The starting design is a 122-residue nanobody with no settled position on its target, a bacterial ABM domain-containing protein: the model cannot say with confidence how the two meet. Nothing here has been measured, and the structures and outcomes are all computed.

Target: MSPPSPPCYAVIFVSKQSAQKDGYEETAEHMLELAKRQPGFLDVLSVRGENGTGITISYWTDEKAIKAWKDQPEHQQARWQGRTKWYEGYSVQIVKVERAYSL

Starting nanobody: EVQVVESGGGLVQPGGSLRLSCAASGFTSSSGILSIGWYRQAPGNQHERVAIIGYGGGAVYPDSVKGRFTISRDNAKNTGYLQMNSLKSEDTAVYYCATRTASGPFGSKKYWGQGTQVTVSS

The predicted pose of the binder on its target:
């Protein structure tokens, strides 16, 4: 797994999934299609553990692109569903990738 | 099975140009390719990514090639390109293309080509 090399930015989303899963996968696929078309989108990685903990890391050219994606209306609606239905909790970190290397 | 094939490498004089192509095929996802990246490795060095482009055209370059290399993609053909201008001897390396494709709704998988040699020599 090779992350994008700098210079770039990442959004680290760590979540704990609730028991309410209806519509989650369909919405996640739709959000992937929207995100990949956003200005400045570079890449995304996502995993979900057996205990319901999930990590999604998206990579962007700049912070302006991250803000634009945050403000995108369909993404805002999906985020609301996440807050009220799909997640018991989550955290978000926005980071600048200063160095990267891979095997 | 997804396959990634590079082409366009060769021998060129300093100051010259080359255009590399990266063709991807064999994927079954309707999402297609998320990102296309170009990497290089010279003997004795670690891999260096020299460009990455997202589906929508956003691209990032390290300082070593910025202004000289331009990555582009044709989403209809699932093909990426690396235009390399003002080549220097230190650009000599094997160049690899890698694609990241969706692997279900929550995952992605990276596929590598076999590499193409670029040699910049007088």
């Amino acid at each position: 797994m090779s992350p994008p090399s700098p210079p770039c930015y990442a959004v680290i989303f760590v979540s704990k999934q609730s028991a309410q899963k209806d519509g989650y996968e369909e919405t996640a696929e739709h959000m992937l299609e929207l995100a990949k078309r956003q200005p400045g989108f570079l890449d995304v990685l996502s995993v979900r553990g057996e205990n319901g903990t999930g990590i999604t890391i998206s990579y962007w050219t700049d912070e302006k692109a991250i803000k634009a994606w945050k403000d995108q209306p369909e993404h805002q609606q999906a985020r609301w569903q996440g807050r009220t239905k799909w997640y018991e909790g989550y955290s978000v970190q926005i980071v600048k990738v200063e160095r990267a290397y891979s095997l | 099975e997804v396959q990634v094939v590079e082409s366009g490498g060769g021998l060129v004089q300093p100051g010259g140009s080359l255009r590399l192509s990266c063709a991807a095929s064999g994927f079954t996802s309707s999402s297609g390719i998320l990102s296309i990246g170009w990497y290089r490795q010279a003997p004795g060095n670690q891999h260096e990514r020299v460009a990455i482009i997202g589906y929508g055209g956003g691209a990032v370059y390290p300082d070593s090639v910025k202004g000289r290399f331009t990555i582009s993609r044709d989403n209809a053909k699932n093909t990426g390109y690396l235009q390399m201008n003002s080549l220097k001897s230190e650009d000599t390396a094997v160049y690899y293309c890698a694609t990241r494709t969706a692997s279900g709704p929550f995952g992605s998988k990276k596929y590598w080509g076999q590499g193409t040699q670029v040699t910049v020599s007088s």

Numbering runs sequentially along each chain and follows no antibody scheme. Each round mutates the best nanobody so far, the reference, and compares the variant with it.

Round 1 is G32K+G107A, which gives side chains to a glycine in CDR1 and another in CDR3, neither with an assignable contact. The variant ranks worse than the start. Its placement is also uncertain, so there is no structural explanation.

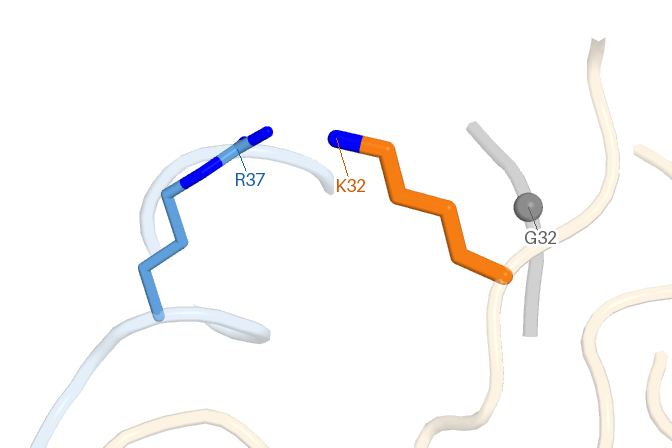
G32K near target R37, with the old side chain in gray, the new one in orange and target residues in blue. Here and below, any dashes link polar atoms that lie close in one sampled model; some don't hold up in repeat predictions, and the text doesn't count them.

Round 2, P105I, swaps a CDR3 proline of unknown contacts for a branched hydrophobic residue. It scores below the starting design, and the complex remains too ill-defined to say why.

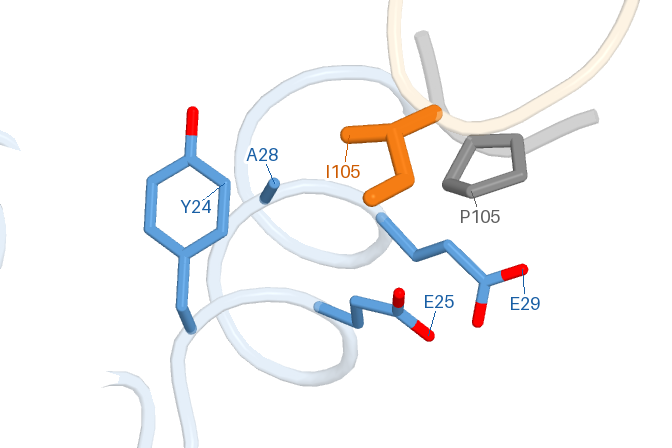
P105I with target Y24, E25, A28 and E29.

In round 3, Y55E replaces a CDR2 tyrosine, whose partners cannot be identified, with an acid. The result is inferior by the score. No dependable pose emerges, so a cost from losing the ring is only a guess.

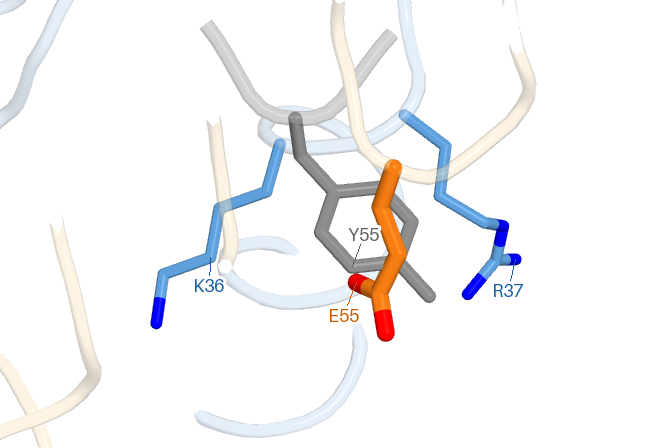
Y55E beside target K36 and R37.

Round 4 adds a hydroxyl to a CDR3 ring through F106Y, again with no trustworthy contacts to go on. This ranks worse and leaves the placement unresolved. The start is still the reference.

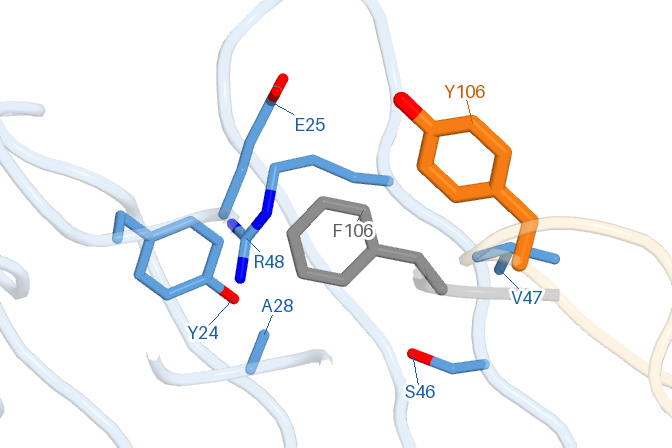
F106Y among target Y24, E25, A28, S46, V47 and R48.

Round 5, Y61F, removes a hydroxyl from a CDR2 tyrosine that likewise has no defined partners. It ranks better and becomes the reference. The nanobody now has a readable pose, with its F61 just grazing target P6 and P7. A less polar ring may suit those prolines, but such faint contact hardly explains the gain.

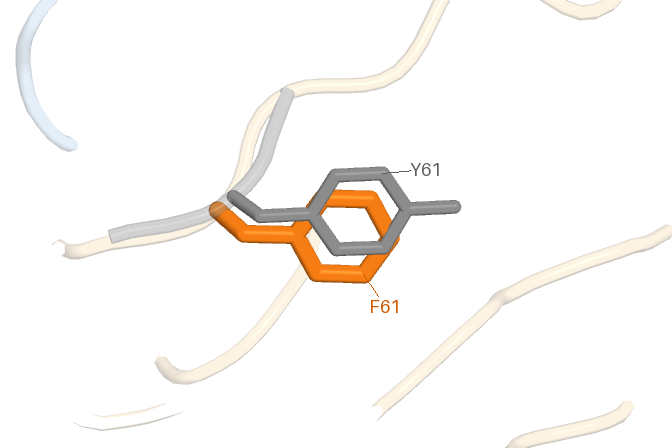
Y61F, with no target residue near enough to be drawn.

Round 6 brings G32E+S108L. Nanobody G32 has no consistent partner, while S108 in CDR3 brushes target V44 and L45. The pair scores below the reference, and the pose becomes uncertain again. Either mutation could be responsible.

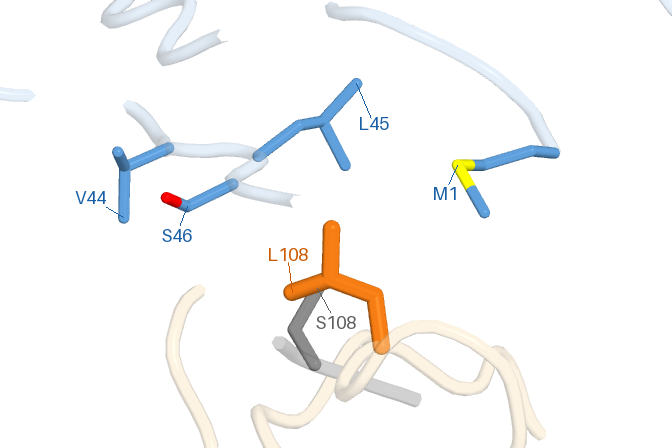
S108L with target M1, V44, L45 and S46.

Round 7 tries S108T on that same serine, lightly touching the target strand at V44 and L45. The variant is superior by the score and is carried forward. T108 packs against both residues, hydrogen-bonds to the backbone of target V44 and S46, and makes a main-chain to main-chain bond with S46. Nearby, nanobody F106 gains a backbone hydrogen bond to target S46, and P105 shifts from target A28 to E25. Threonine keeps the hydroxyl that leucine lacks, and its branching favors an extended backbone, which probably helps it lie along a strand.

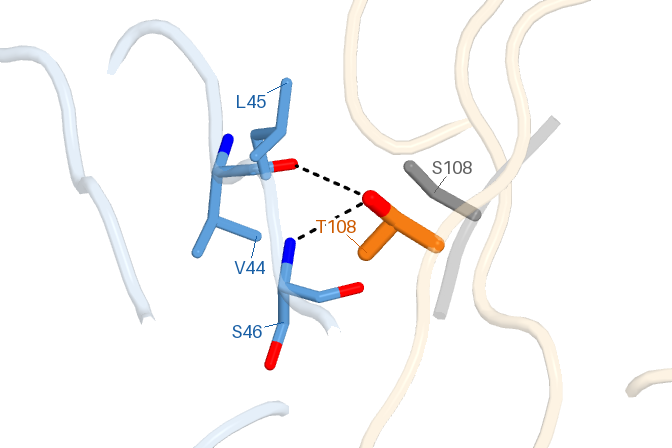
S108T alongside target V44, L45 and S46.

Round 8 revisits P105I, now that the proline rests against E25 and E29 on a target helix. The mutant is expected to be a weaker binder and is dropped. Isoleucine reaches the same glutamates, but nanobody T108 loses its hydrogen bond to the backbone of target V44, suggesting that the swap disturbs the loop without adding a partner.

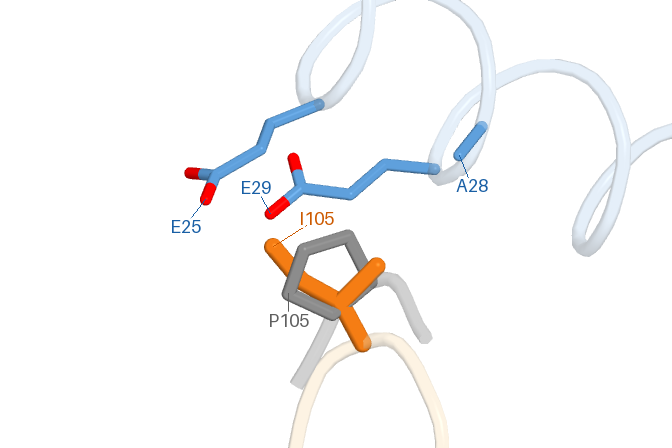
P105I next to target E25, A28 and E29.

In round 9, F61Y restores the hydroxyl on the ring that skims target P6 and P7. It ranks worse, consistent with round 5, and phenylalanine stays. The tyrosine grazes only target P7, and the bond from nanobody T108 to target V44 again disappears. Position 61 may therefore act indirectly, on how the whole nanobody sits.

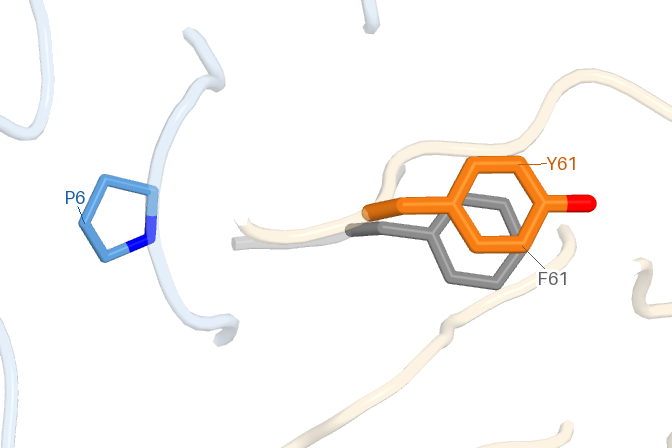
F61Y near target P6.

Round 10 is P105I+K110T, pairing the proline on target E25 and E29 with a CDR3 lysine that has no lasting contact. The variant ranks about level with the reference, which is retained. I105 now meets target A28 and S46, and T110 just reaches target M1. Nanobody F106 leaves target Y24 and settles against S46, V47 and R48, while nanobody L34 and R100 lose their packing against target L32 and L45, respectively. The gains and losses seem to cancel.

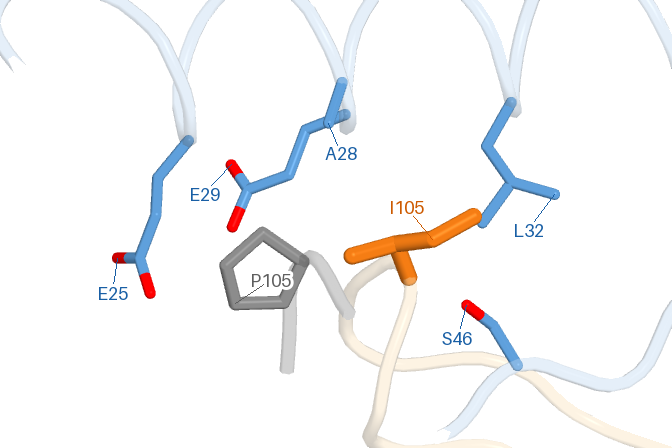
P105I with target E25, A28, E29, L32 and S46.

Round 11, Y55D, puts a short acid in place of the tyrosine lying against target K36 and R37. It scores far below the reference, and the nanobody can no longer be placed reliably. Lysine and arginine have long hydrocarbon stems as well as charged tips, and a ring lying across them is probably worth more here than an opposite charge.

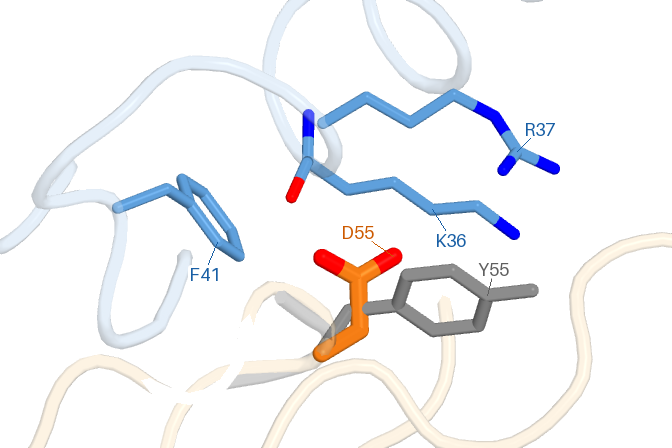
Y55D, laid onto the earlier design's pose, with target K36, R37 and F41.

Round 12 combines P105I+G107R. The proline still sits on target E25 and E29, and the glycine makes glancing contact with target S46. This design ranks better and takes over as the reference. I105 packs against target E29, L32 and S46 and forms a backbone hydrogen bond with E29, whereas R107 finds no steady partner. Nanobody F106 gives up target E25 and its backbone bond to S46 to lie along S46, V47 and R48, and nanobody R100 comes off target L45. Since P105I alone ranks worse in this background, G107R makes the difference, perhaps by restricting the loop's shape. Whether it would help without the isoleucine is untested.

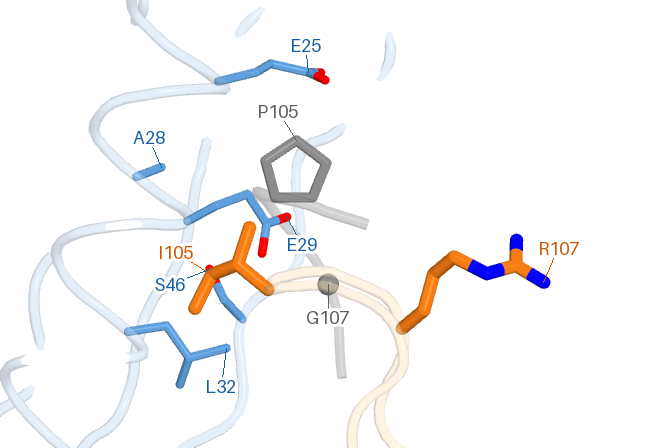
P105I+G107R with target E25, A28, E29, L32 and S46.

Round 13 makes K110T by itself, at a lysine that still has no regular contact with the target. The variant scores above the reference and replaces it. T110 has no stable partner either, and the changes lie elsewhere. Nanobody S35 trades its contacts with target D43 for a hydrogen bond to the backbone of L42, nanobody R100 gains one to the backbone of target V44, and nanobody Y55 loses one to target R37. The benefit looks indirect, possibly a better fit along the strand.

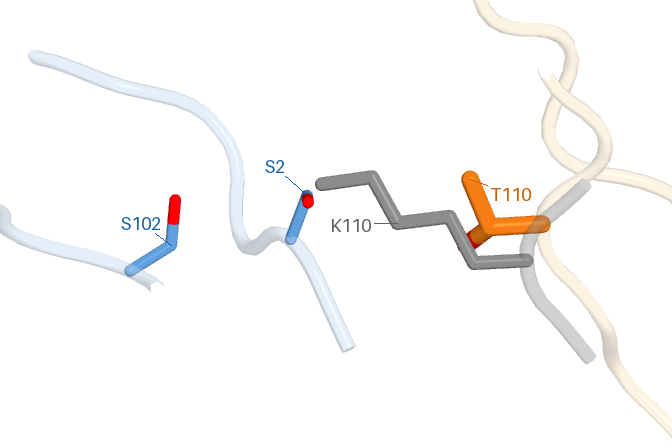
K110T with S2 and S102 of the target.

In round 14, Y55L substitutes an aliphatic side chain for the ring on target K36 and R37. The mutant is expected to be a much weaker binder, and it has no credible pose. Hydrophobicity alone is apparently insufficient. Taken with the acids, this points to tyrosine's broad, flat shape, though its hydroxyl could also matter.

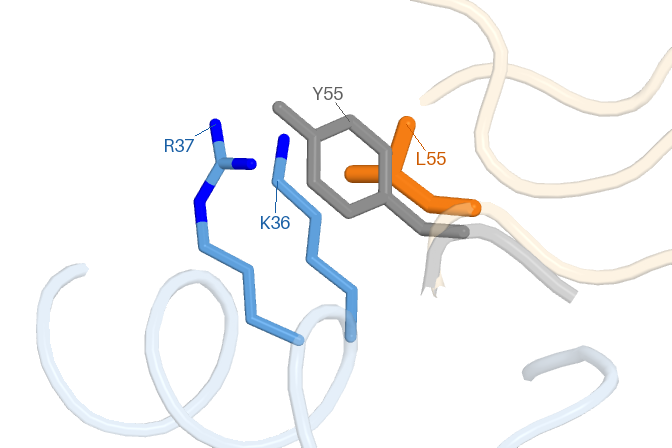
Y55L beside target K36 and R37.

Round 15 is V60A+R100S. V60 in CDR2 packs against target L42 and T61, while R100 in CDR3 lies against target D43, forms a salt bridge with it and hydrogen-bonds to the backbone of V44. The variant is far inferior by the score. A60 only brushes target S5, P7 and L42, and S100 scarcely reaches D43. Nanobody S35 switches back to target D43, and I105 exchanges its bond to target E29 and its packing on V44 for contact with A28. Losing the salt bridge is a likely cost, but it cannot be separated from shortening the valine.

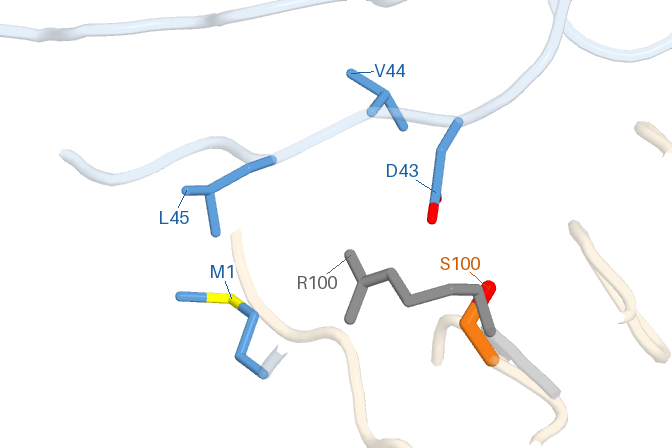
R100S with target M1, D43, V44 and L45.

Round 16, G58I, adds bulk at a CDR2 glycine in light contact with target G40, L42 and T61. It ranks far worse, and the model loses confidence in the pose. There may be no room for isoleucine, or the turn may need backbone angles that only glycine adopts easily.

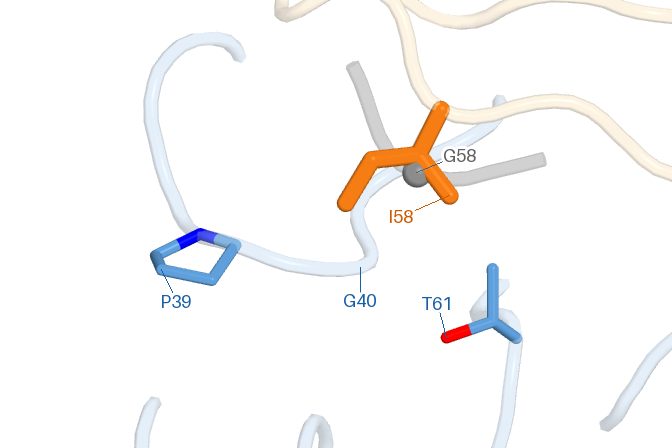
G58I near target P39, G40 and T61.

Round 17 introduces L34Y+Y55K, changing the CDR1 leucine that sits against target K36 and F41 and the tyrosine on K36 and R37. The pair scores far below the reference, with no interpretable placement. Lysine removes the ring and brings positive charge to a basic patch, and the larger residue at 34 may be crowded, but their shares are unknown.

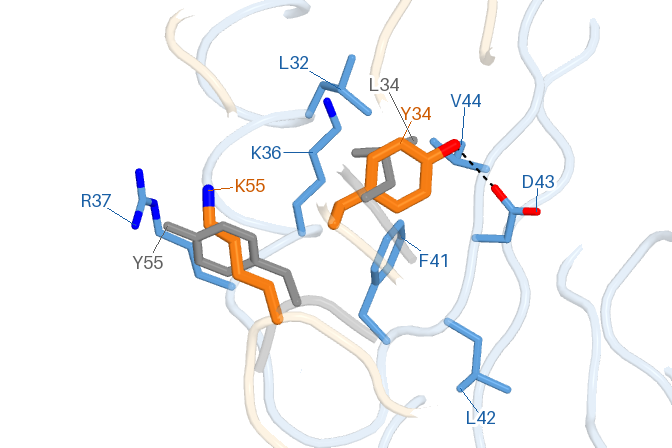
L34Y+Y55K with target L32, K36, R37 and F41 through V44.

In round 18, G104F places a ring on a CDR3 glycine that skims target E29 and L32. This ranks much worse. F104 does pack against target E29, but its neighbor I105 loses its backbone bond to E29 and its contact with target V44. In CDR1, S31 gains a backbone bond to target K36, and S35 moves from the target's L42 backbone to D43. The ring seems to win its contact by displacing more useful ones.

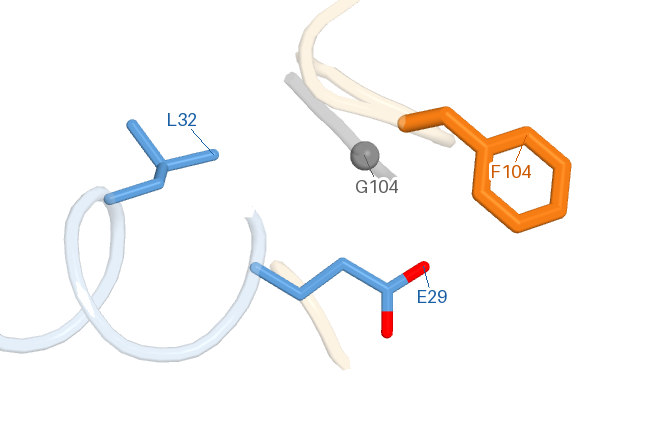
G104F next to target E29 and L32.

Round 19 is S35D+G56K. The serine hydrogen-bonds to the backbone of target L42, and the CDR2 glycine lightly touches target K36. The variant is expected to be a far weaker binder, and its pose is unreliable. Aspartate cannot donate a hydrogen bond as serine does, and the new lysine may be repelled by target K36, though neither mutation is tested alone.

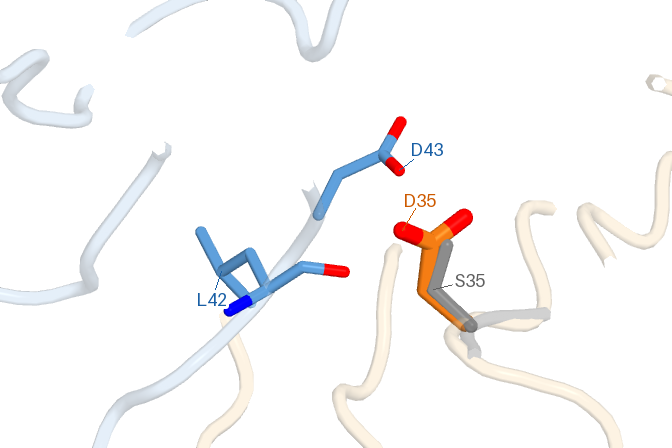
S35D, laid onto the earlier design's pose, with target L42 and D43.

The best design overall is the reference from round 13, carrying Y61F+P105I+G107R+S108T+K110T. It ranks far better than the start, and its interface is predicted with moderate confidence.

Final nanobody: EVQVVESGGGLVQPGGSLRLSCAASGFTSSSGILSIGWYRQAPGNQHERVAIIGYGGGAVFPDSVKGRFTISRDNAKNTGYLQMNSLKSEDTAVYYCATRTASGIFRTKTYWGQGTQVTVSS

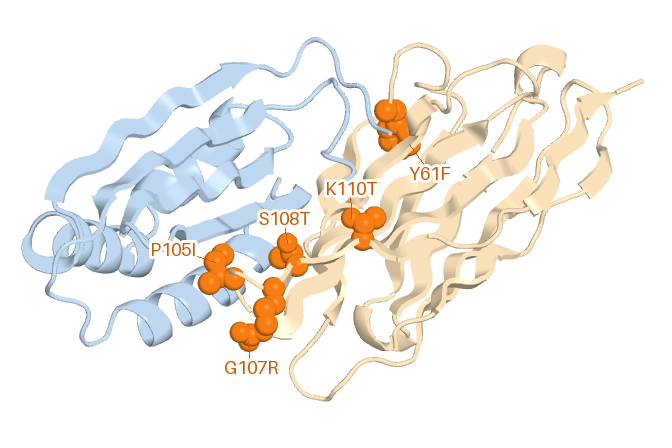
The whole final complex, with the target in pale blue, the nanobody in pale orange and side chains that differ from the start as orange spheres.

The predictions favor a binder that follows the target strand from L42 to R48 and covers the neighboring helix. Along the strand, they favor a small hydroxyl at binder position 35 for the target's L42 backbone, arginine at 100 for target D43 and the V44 backbone, and phenylalanine at 106 against target S46 through R48. On the helix, they favor tyrosine at 55 over target K36 and R37, with leucine at 34 against K36 and F41. Isoleucine at 105 bridges helix and strand, but improves the ranking only when introduced with arginine at 107. At the edges, binder V60 covers target L42 and T61, while binder I52 and R49 meet target P4 and S5. The preferences at 34, 35, 60 and 100 rest on contacts and paired mutations, and positions 49 and 52 are untested.

The predictions also favor binder F61, T108 and T110, although none is among the main final contacts, so their role may be to shape and seat the loops. They argue against acidic or aliphatic replacements for binder Y55, bulk at glycines 58 and 104, shortening 60 and 100 together, and adding charges at 35 and 56 together.